# An antibody against the mixed-charge face of a DUF1697 protein

A surface that mixes charged and greasy groups poses an awkward chemical problem. Covering its nonpolar patches releases water, but every charge or backbone group buried along the way needs a new partner. The site considered here, on a bacterial DUF1697 domain-containing protein, combines acidic, basic and aromatic side chains across helices, strands and loops.

Target sequence: MVTFLSATPSADNISGLQQYVAKPDKLVVHNKEVYLYIPNGYGKSKLSNTFIESKLGVEATTRNWKTVVKLYELSR

Starting antibody Fv: VH: EVQLQQSGPGLVKPSQTLSLTCAISGDSISSSAVSWNWIRQSPSRGLEWLGRTLYIDEWRNDYAVSVKSRITINPDTSKNQFSLQLNSVTPEDTAVYYCARRRSIRIGSRYALIIAVWGQGTMVTVSS VL: QAVVTQPASVSGSPGQSITISCTGTSSVDLRLYPVSWYQQHPGKAPKLIIYEDSYRPSGISYRFSGSKSGNTASLTISGLQAEDEANYYCSSLVGGISFGGGTKVTVL

Predicted structure:
Amino acid sequence: MVTFLSATPSADNISGLQQYVAKPDKLVVHNKEVYLYIPNGYGKSKLSNTFIESKLGVEATTRNWKTVVKLYELSR
Amino acid sequence: EVQLQQSGPGLVKPSQTLSLTCAISGDSISSSAVSWNWIRQSPSRGLEWLGRTLYIDEWRNDYAVSVKSRITINPDTSKNQFSLQLNSVTPEDTAVYYCARRRSIRIGSRYALIIAVWGQGTMVTVSS
Amino acid sequence: QAVVTQPASVSGSPGQSITISCTGTSSVDLRLYPVSWYQQHPGKAPKLIIYEDSYRPSGISYRFSGSKSGNTASLTISGLQAEDEANYYCSSLVGGISFGGGTKVTVL
């Protein structure tokens, strides 16, 4: 999953969001994009589009995208 | 300084389409870090968010589950306006309809989303 | 899909303080989401008075204060005045934007 942001969030907003990322989930913020890896299913996670918006303080839209490949690259 | 002015008919017959327009002054509909929302209010349902349109590299829409099958929100960049169309209306759609601007604001070292600018409201009655 | 609950009404005398509660239902935990408060007089659009649990927009009287403890947000109006008689709504960003049922404040 990729969440597209209306603006670059602040470091403080990002830190606040990361506190809610529990294993095995993974979340990486890069520029105006959020890459989500939610192996147990997106619908069972607290990391919804509206939750991400509320924590980052910016407008957001989420799409199903090649998140696994991107997160694998960023985790190396 | 940002103002939202609504227009559209106040009476719609059952099964027809409710259509409203919200004109924006003091801001651009294509502004970054904002979204353009429709919210309605009725005695039986209270305040109810219907959906939004926003620009993130392209125009995008999000709709409330309760109306998703019947709603369309369209931006009109040439007129600096956005519209609401709600199909197949019933008397339960009788409400005051508001447009509203949501924006990101800075609070110290972080951002937050607020809705501080509302249109004046349009009373829409759905009746035979 | 009720998200938050508010009391239907609250009353107080001029000069007193009143508090309006906003509690998350089983479908939402308000510990996770910021809460906003709106004042609405008859025939008018809602007016934002508190956002992010406790912040006042410019132009909002210091008599209005917001707080949140656990799953309950609170709006306090101190020094109650006749013009405070209105409906008050809490909201959170769950499901887009979710609103409470509203609380009618009566000034006695």

All structures and binding changes come from computer prediction, not from the lab. Each trial makes one or two replacements in the best design so far, called the parent. Numbering runs sequentially along each chain instead of following an antibody scheme. Antibody residues are marked heavy-chain or light-chain, and unmarked residues belong to the target.

## Around Thr50, Glu53 and Glu59

Trial 1 is light-chain G95N, in CDR-L3, where the glycine only grazes Thr50. Its predicted standing is about level with the parent, which stays. The asparagine also just grazes Thr50, so there appears to be room here but little for an amide to do.

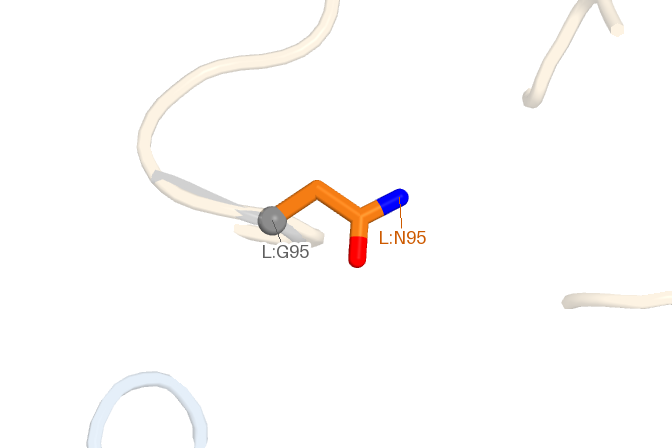
Light-chain G95N, with no target residue near enough to draw; in all close-ups the old side chain is gray, the new one orange and target residues blue. Here and below, any dashes link polar atoms that lie close in one sampled model; only those that persist from model to model count as bonds in the text.

Trial 2 is heavy-chain R102E + L113T, both in CDR-H3. The arginine forms salt bridges with Glu53 and Glu59, while the leucine rests against Glu53, Gly57, Val58 and Glu59. Under this variant, interaction with the target is predicted to be strongly disfavoured, and no reliable binding arrangement emerges. A glutamate facing two others would be repelled, and threonine covers less surface than leucine, but their shares of the damage cannot be separated.

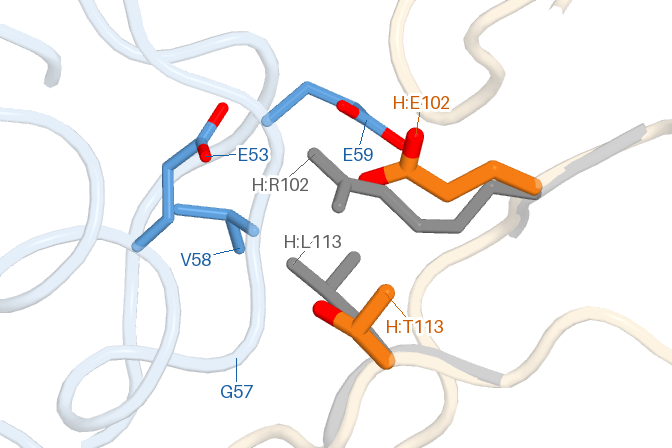
Heavy-chain R102E + L113T laid onto the parent's pose, beside Glu53, Gly57, Val58 and Glu59.

Trial 3 is heavy-chain A33G + S35D, in CDR-H1. The alanine brushes Ser6, Ala7 and Glu59, and the serine lies against Glu59, hydrogen bonding to it through both backbone and side chain. The variant shows a large loss in predicted affinity, again without a dependable pose. Placing aspartate beside Glu59 is a plausible cause, though the glycine could also loosen the loop.

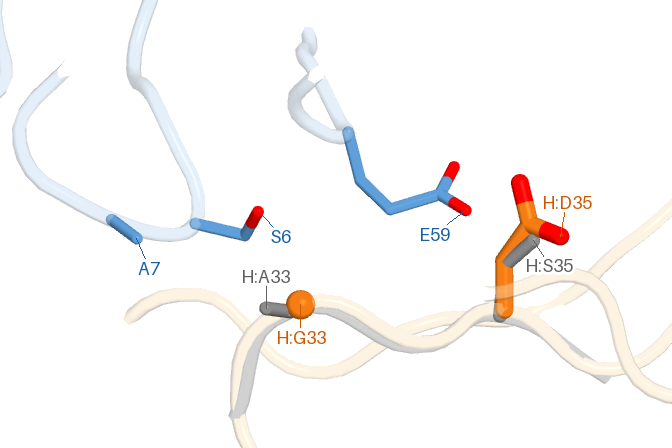
Heavy-chain A33G + S35D laid onto the parent's pose, near Ser6, Ala7 and Glu59.

## The perimeter of the site

Trial 4, heavy-chain S104Y, replaces a CDR-H3 serine that hydrogen bonds to the backbone of Gly57. It is predicted to underperform the parent. The tyrosine settles against Ala7 and Val58, and heavy-chain Tyr111 picks up Pro9, but the bond to Gly57 is gone. The longer side chain probably carries its hydroxyl too far out, and the added packing does not seem to compensate.

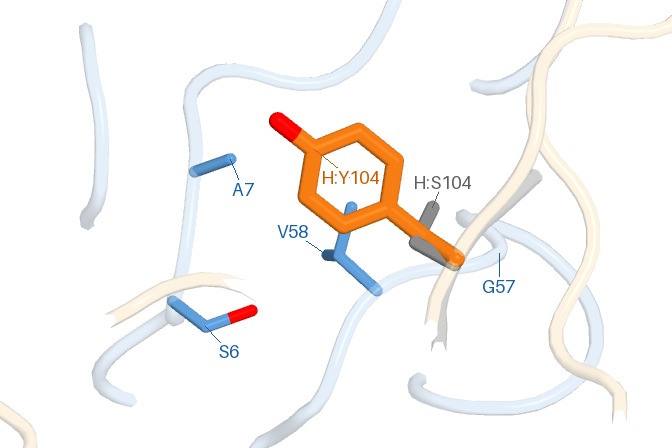
Heavy-chain S104Y with Ser6, Ala7, Gly57 and Val58.

Trial 5, light-chain Y33V, replaces a CDR-L1 ring that leans on Phe51. Modelled interaction with the target is essentially unaffected, and the parent stays. Valine only skims Phe51, Ser54 and Lys55. Elsewhere, heavy-chain Leu54 loses its contacts with Glu59 and Thr61, and heavy-chain Arg60 loses a hydrogen bond to Thr61 while settling against Arg63. The aromatic pairing apparently contributes little.

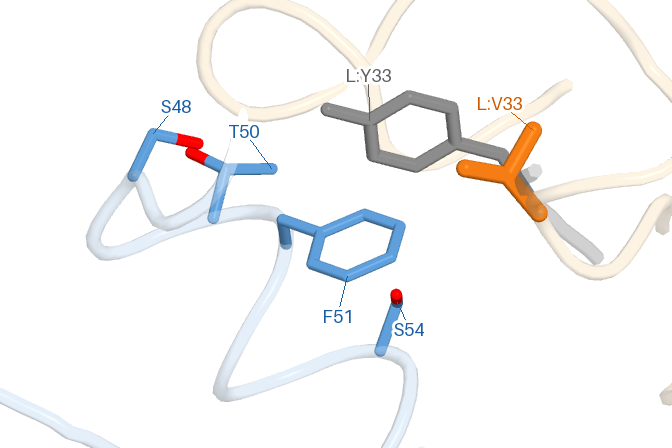
Light-chain Y33V with Ser48, Thr50, Phe51 and Ser54.

Trial 6 is heavy-chain E58Y, in CDR-H2, where the glutamate forms a salt bridge with Arg63. It brings no real change in predicted affinity and is not kept. Tyrosine hydrogen bonds to the same arginine, which suggests that a neutral polar partner serves about as well as a charged one.

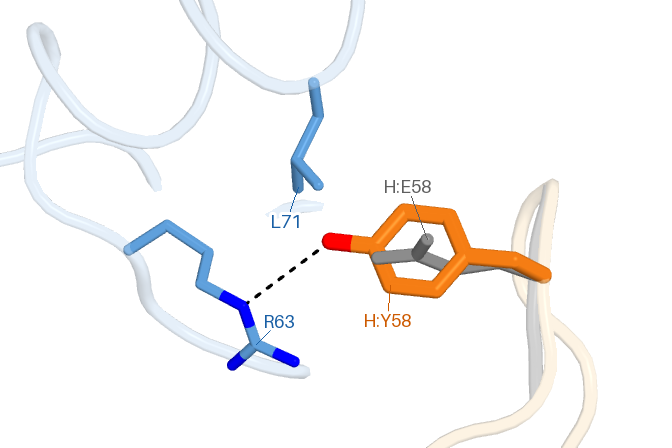
Heavy-chain E58Y with Arg63 and Leu71, the parent laid onto the variant's pose.

Trial 7, heavy-chain R110E, reverses the charge of a CDR-H3 residue in glancing contact with Ser10, Asp12 and Asn13. In the prediction, it falls behind the parent. The glutamate lies against Asp12 and Asn13, so repulsion between the two acids is a likely explanation.

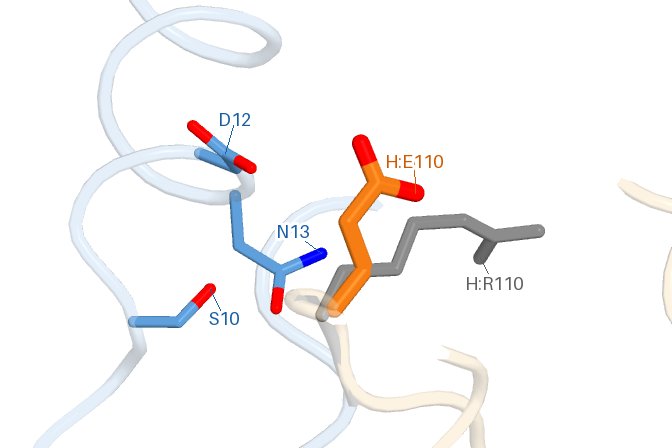
Heavy-chain R110E with Ser10, Asp12 and Asn13.

Trial 8, heavy-chain R110L, puts a nonpolar side chain in place of that same loosely engaged arginine. Binding is expected to be about the same, so the parent stays. Leucine also lies against Asp12 and Asn13, heavy-chain Ser109 gains packing with Asp12, and heavy-chain Arg60 drops its bond to Thr61. Together, the two trials suggest that positive charge is optional here, while negative charge is unwelcome.

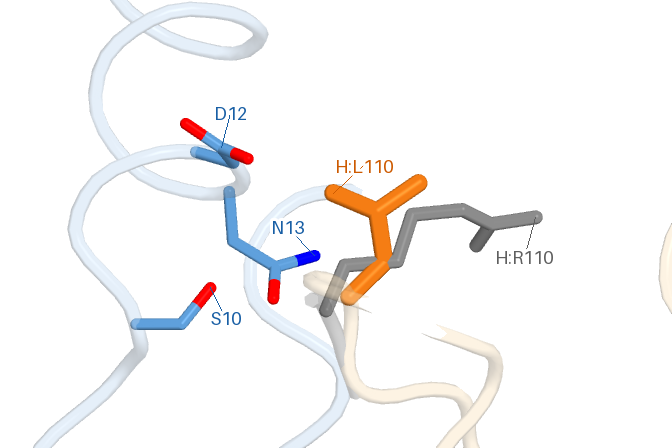
Heavy-chain R110L with Ser10, Asp12 and Asn13.

## The glutamates and the neighbouring strands

Trial 9 is heavy-chain R52S. This CDR-H2 arginine bridges both Glu53 and Glu59 and hydrogen bonds to the backbone of Ala60. The result is a loss in predicted affinity. Serine makes no lasting contact with the target, and heavy-chain Leu54 slips off Thr61. Both the reach and the charge of arginine probably matter, since one side chain serves three partners.

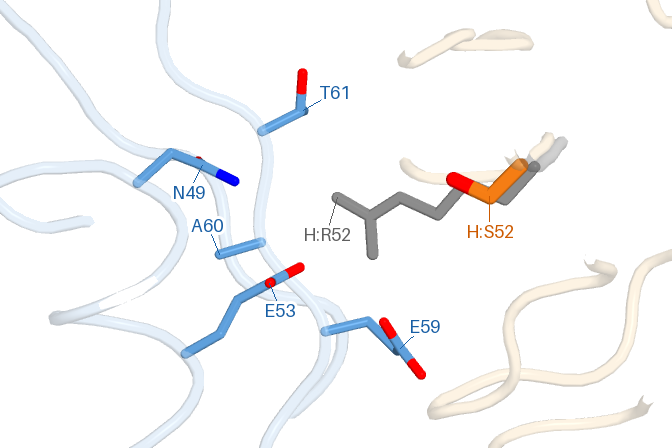
Heavy-chain R52S with Asn49, Glu53, Glu59, Ala60 and Thr61.

Trial 10, heavy-chain S35R, puts a positive charge in place of the serine that hydrogen bonds to Glu59. It is predicted to underperform the parent. The new arginine forms a salt bridge with Glu53 and lies against Glu59, but the serine's hydrogen bonds disappear. Heavy-chain Arg52 also loses both salt bridges and its bond to Ala60. The newcomer seems to displace a better-placed arginine, so even a complementary charge can be costly.

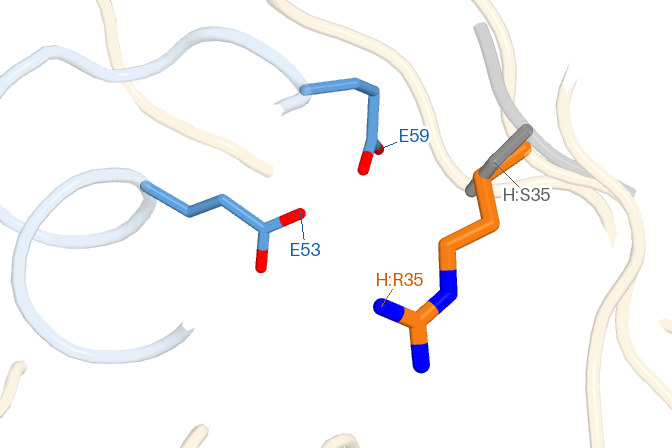
Heavy-chain S35R with Glu53 and Glu59.

Trial 11 combines heavy-chain I56F + light-chain Y33F. The isoleucine, in CDR-H2, nestles against Phe4, Leu5, Ser6 and Ala60, and the tyrosine leans on Phe51. Under this variant, interaction is predicted to be disfavoured. The heavy-chain phenylalanine keeps the first three contacts but trades Ala60 for Thr61, while the light-chain one still meets Phe51. Since the light-chain position tolerates valine, a poorer fit of the heavy-chain ring is the likelier cause, though neither replacement is tested alone.

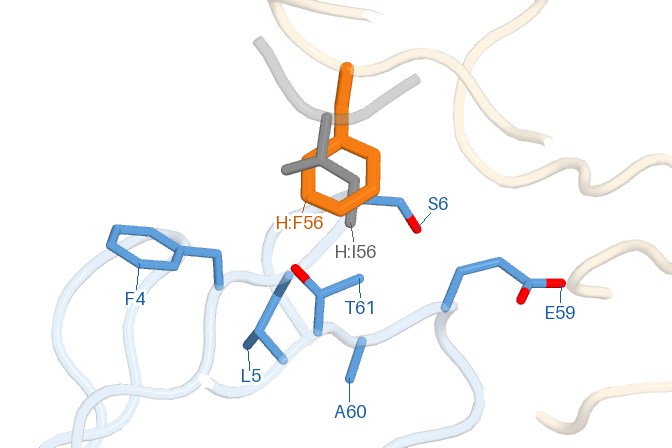
Heavy-chain I56F with Phe4, Leu5, Ser6, Glu59, Ala60 and Thr61.

## The loops around Gly57 and Pro9

Trial 12 combines heavy-chain S104T + light-chain V28Y. The serine is the one bonded to the Gly57 backbone, and the valine, in CDR-L1, has no consistent target contact. The variant shows a gain in predicted affinity and becomes the parent, carrying both replacements forward. Threonine preserves the hydrogen bond, the new tyrosine stays out of steady contact, and heavy-chain Tyr111 now reaches Pro9. Threonine's branch may steady the loop while keeping the short hydroxyl that S104Y lacks. Still, the contacts do not settle which replacement helps, and the Pro9 contact also appears with S104Y.

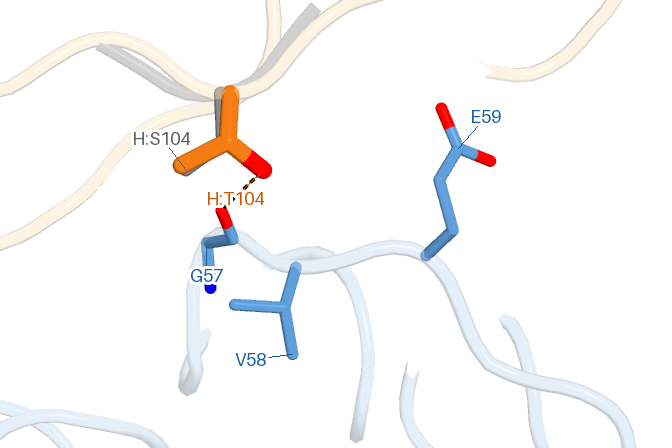
Heavy-chain S104T with Gly57, Val58 and Glu59.

Trial 13 is heavy-chain S32Y + Y111T. The CDR-H1 serine brushes Ser6, while the CDR-H3 tyrosine spans Pro9, Ser10 and Gly57 and bonds to Asn13 through its backbone. This pair is predicted to fall far behind the parent. The new tyrosine only skims Ser6 and Lys32. Threonine keeps the Gly57 contact and the backbone bond, and adds hydrogen bonds to Asn13 and the Leu56 backbone, but it leaves Pro9 and Ser10. Those bonds may be poor compensation for a broad ring, although S32Y could share the blame.

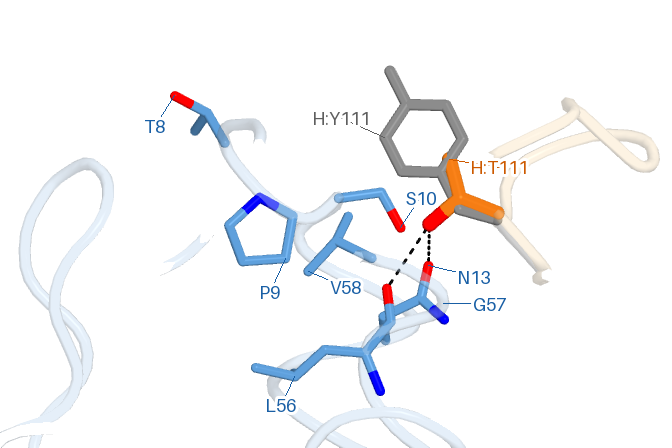
Heavy-chain Y111T with Pro9, Ser10, Asn13, Leu56 and Gly57.

## The second heavy-chain loop and its companions

Trial 14 combines heavy-chain R52Q + light-chain L32W. The arginine holds Glu53, Glu59 and the Ala60 backbone, while the CDR-L1 leucine touches Tyr20 and bonds to Lys55 through its backbone. Modelled interaction is strongly disfavoured, and no trustworthy pose is found. Neutral glutamine cannot form the salt bridges, and tryptophan may crowd its surroundings, but either could be the main problem.

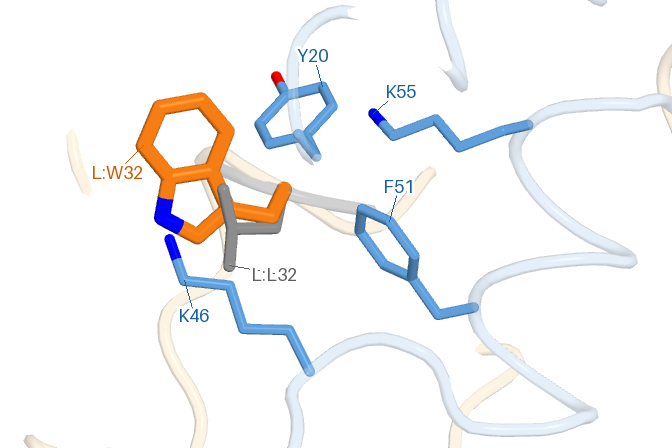
Light-chain L32W laid onto the parent's pose, near Tyr20, Lys46, Phe51 and Lys55.

Trial 15, heavy-chain R60S, shortens a CDR-H2 side chain that now lies against Phe4 and Thr61. It yields a gain in predicted affinity and becomes the parent. Serine makes only faint contact with Thr61, but heavy-chain Ile56 gains packing with Ala60, and heavy-chain Glu58 with Arg63. In the starting design, the replaced arginine sits close to Arg63, a like charge. Removing its charge and bulk plausibly lets its neighbours settle closer to the target.

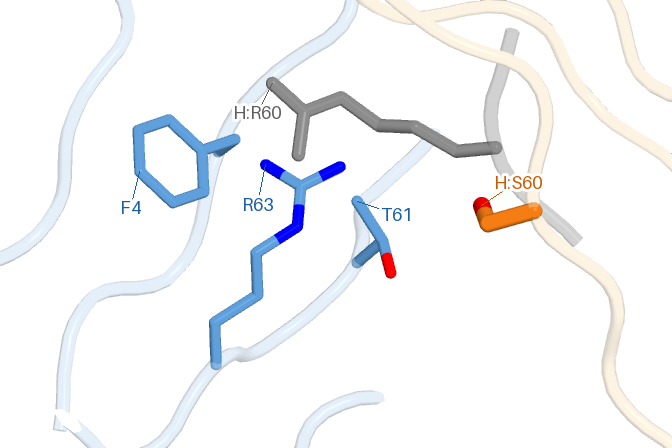
Heavy-chain R60S with Phe4, Thr61 and Arg63.

Trial 16 combines heavy-chain R52P + light-chain G95A. The arginine still engages Glu53, Glu59 and Ala60, and the glycine now has no steady contact. The pair is predicted to underperform the parent. Proline makes no lasting contact, and alanine just grazes Thr50. New hydrogen bonds link the heavy-chain Ile56 backbone to Arg63 and heavy-chain Ser60 to Thr61. Given R52S and the tolerance of G95N, the missing arginine is the likelier cause of the decline.

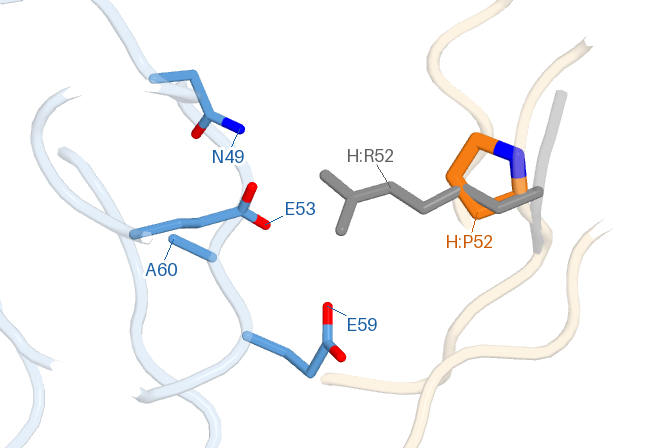
Heavy-chain R52P with Asn49, Glu53, Glu59 and Ala60.

Trial 17 is heavy-chain R103D + Y111T, both in CDR-H3. The arginine brushes Glu59, and the tyrosine covers Pro9, Ser10 and Gly57 while its backbone bonds to Asn13. Interaction is predicted to be strongly disfavoured. The antibody adopts a different pose, in which aspartate has no steady contact and threonine lies against Asn49 and Thr62, hydrogen bonding to Thr61 and Thr62. Added negative charge near Glu59 and loss of the ring could both destabilise the original arrangement.

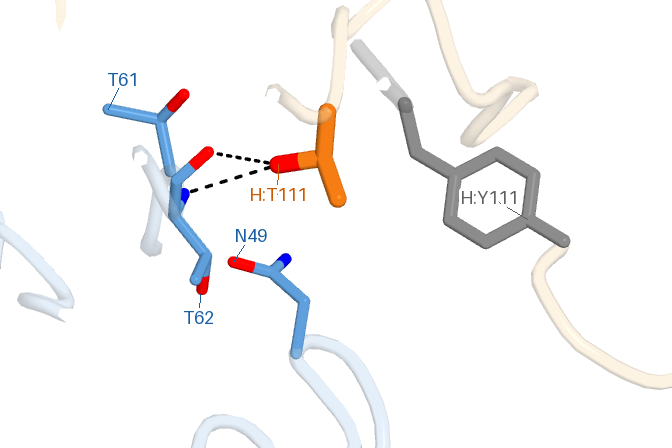
Heavy-chain Y111T with Asn49, Thr61 and Thr62, the parent laid onto the variant's pose.

## The whole interface

The best design comes from trial 15 and carries heavy-chain R60S + S104T with light-chain V28Y. It is predicted to bind far better than the starting antibody, with a confidently modelled interface.

Final sequence: VH: EVQLQQSGPGLVKPSQTLSLTCAISGDSISSSAVSWNWIRQSPSRGLEWLGRTLYIDEWSNDYAVSVKSRITINPDTSKNQFSLQLNSVTPEDTAVYYCARRRTIRIGSRYALIIAVWGQGTMVTVSS VL: QAVVTQPASVSGSPGQSITISCTGTSSYDLRLYPVSWYQQHPGKAPKLIIYEDSYRPSGISYRFSGSKSGNTASLTISGLQAEDEANYYCSSLVGGISFGGGTKVTVL

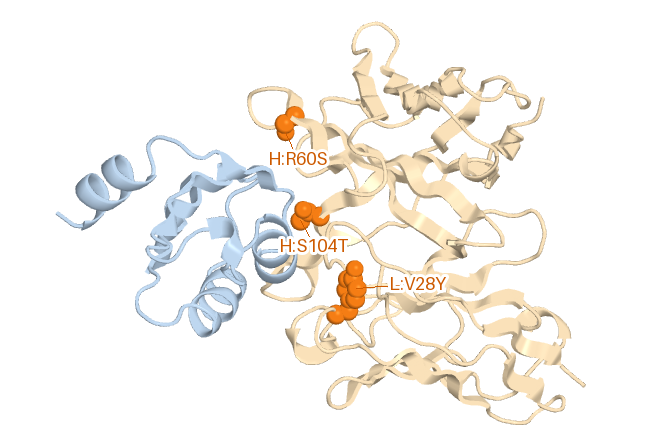
The final complex, with the target pale blue, the antibody pale orange and side chains that differ from the start as orange spheres.

The predictions favour an interface centred on Glu53 and Glu59, with heavy-chain Arg52 and Arg102 bridging both acids and a small heavy-chain Ser35 hydrogen bonding to Glu59. Around this core, they favour a short hydroxyl side chain at heavy-chain 104 for the Gly57 backbone and a small, neutral one at heavy-chain 60. Heavy-chain Ile56, Tyr111 and Leu113 supply the packing and look worth keeping, although the evidence for them, as for heavy-chain Arg102, comes from paired replacements. Arg63 accepts either glutamate or tyrosine at heavy-chain 58, and light-chain 33 and 95 tolerate some variation.

The predictions argue against placing acids near Glu53, Glu59 or Asp12, removing heavy-chain Arg52 or crowding it with another arginine, and trading the Gly57 hydrogen bond for bulk.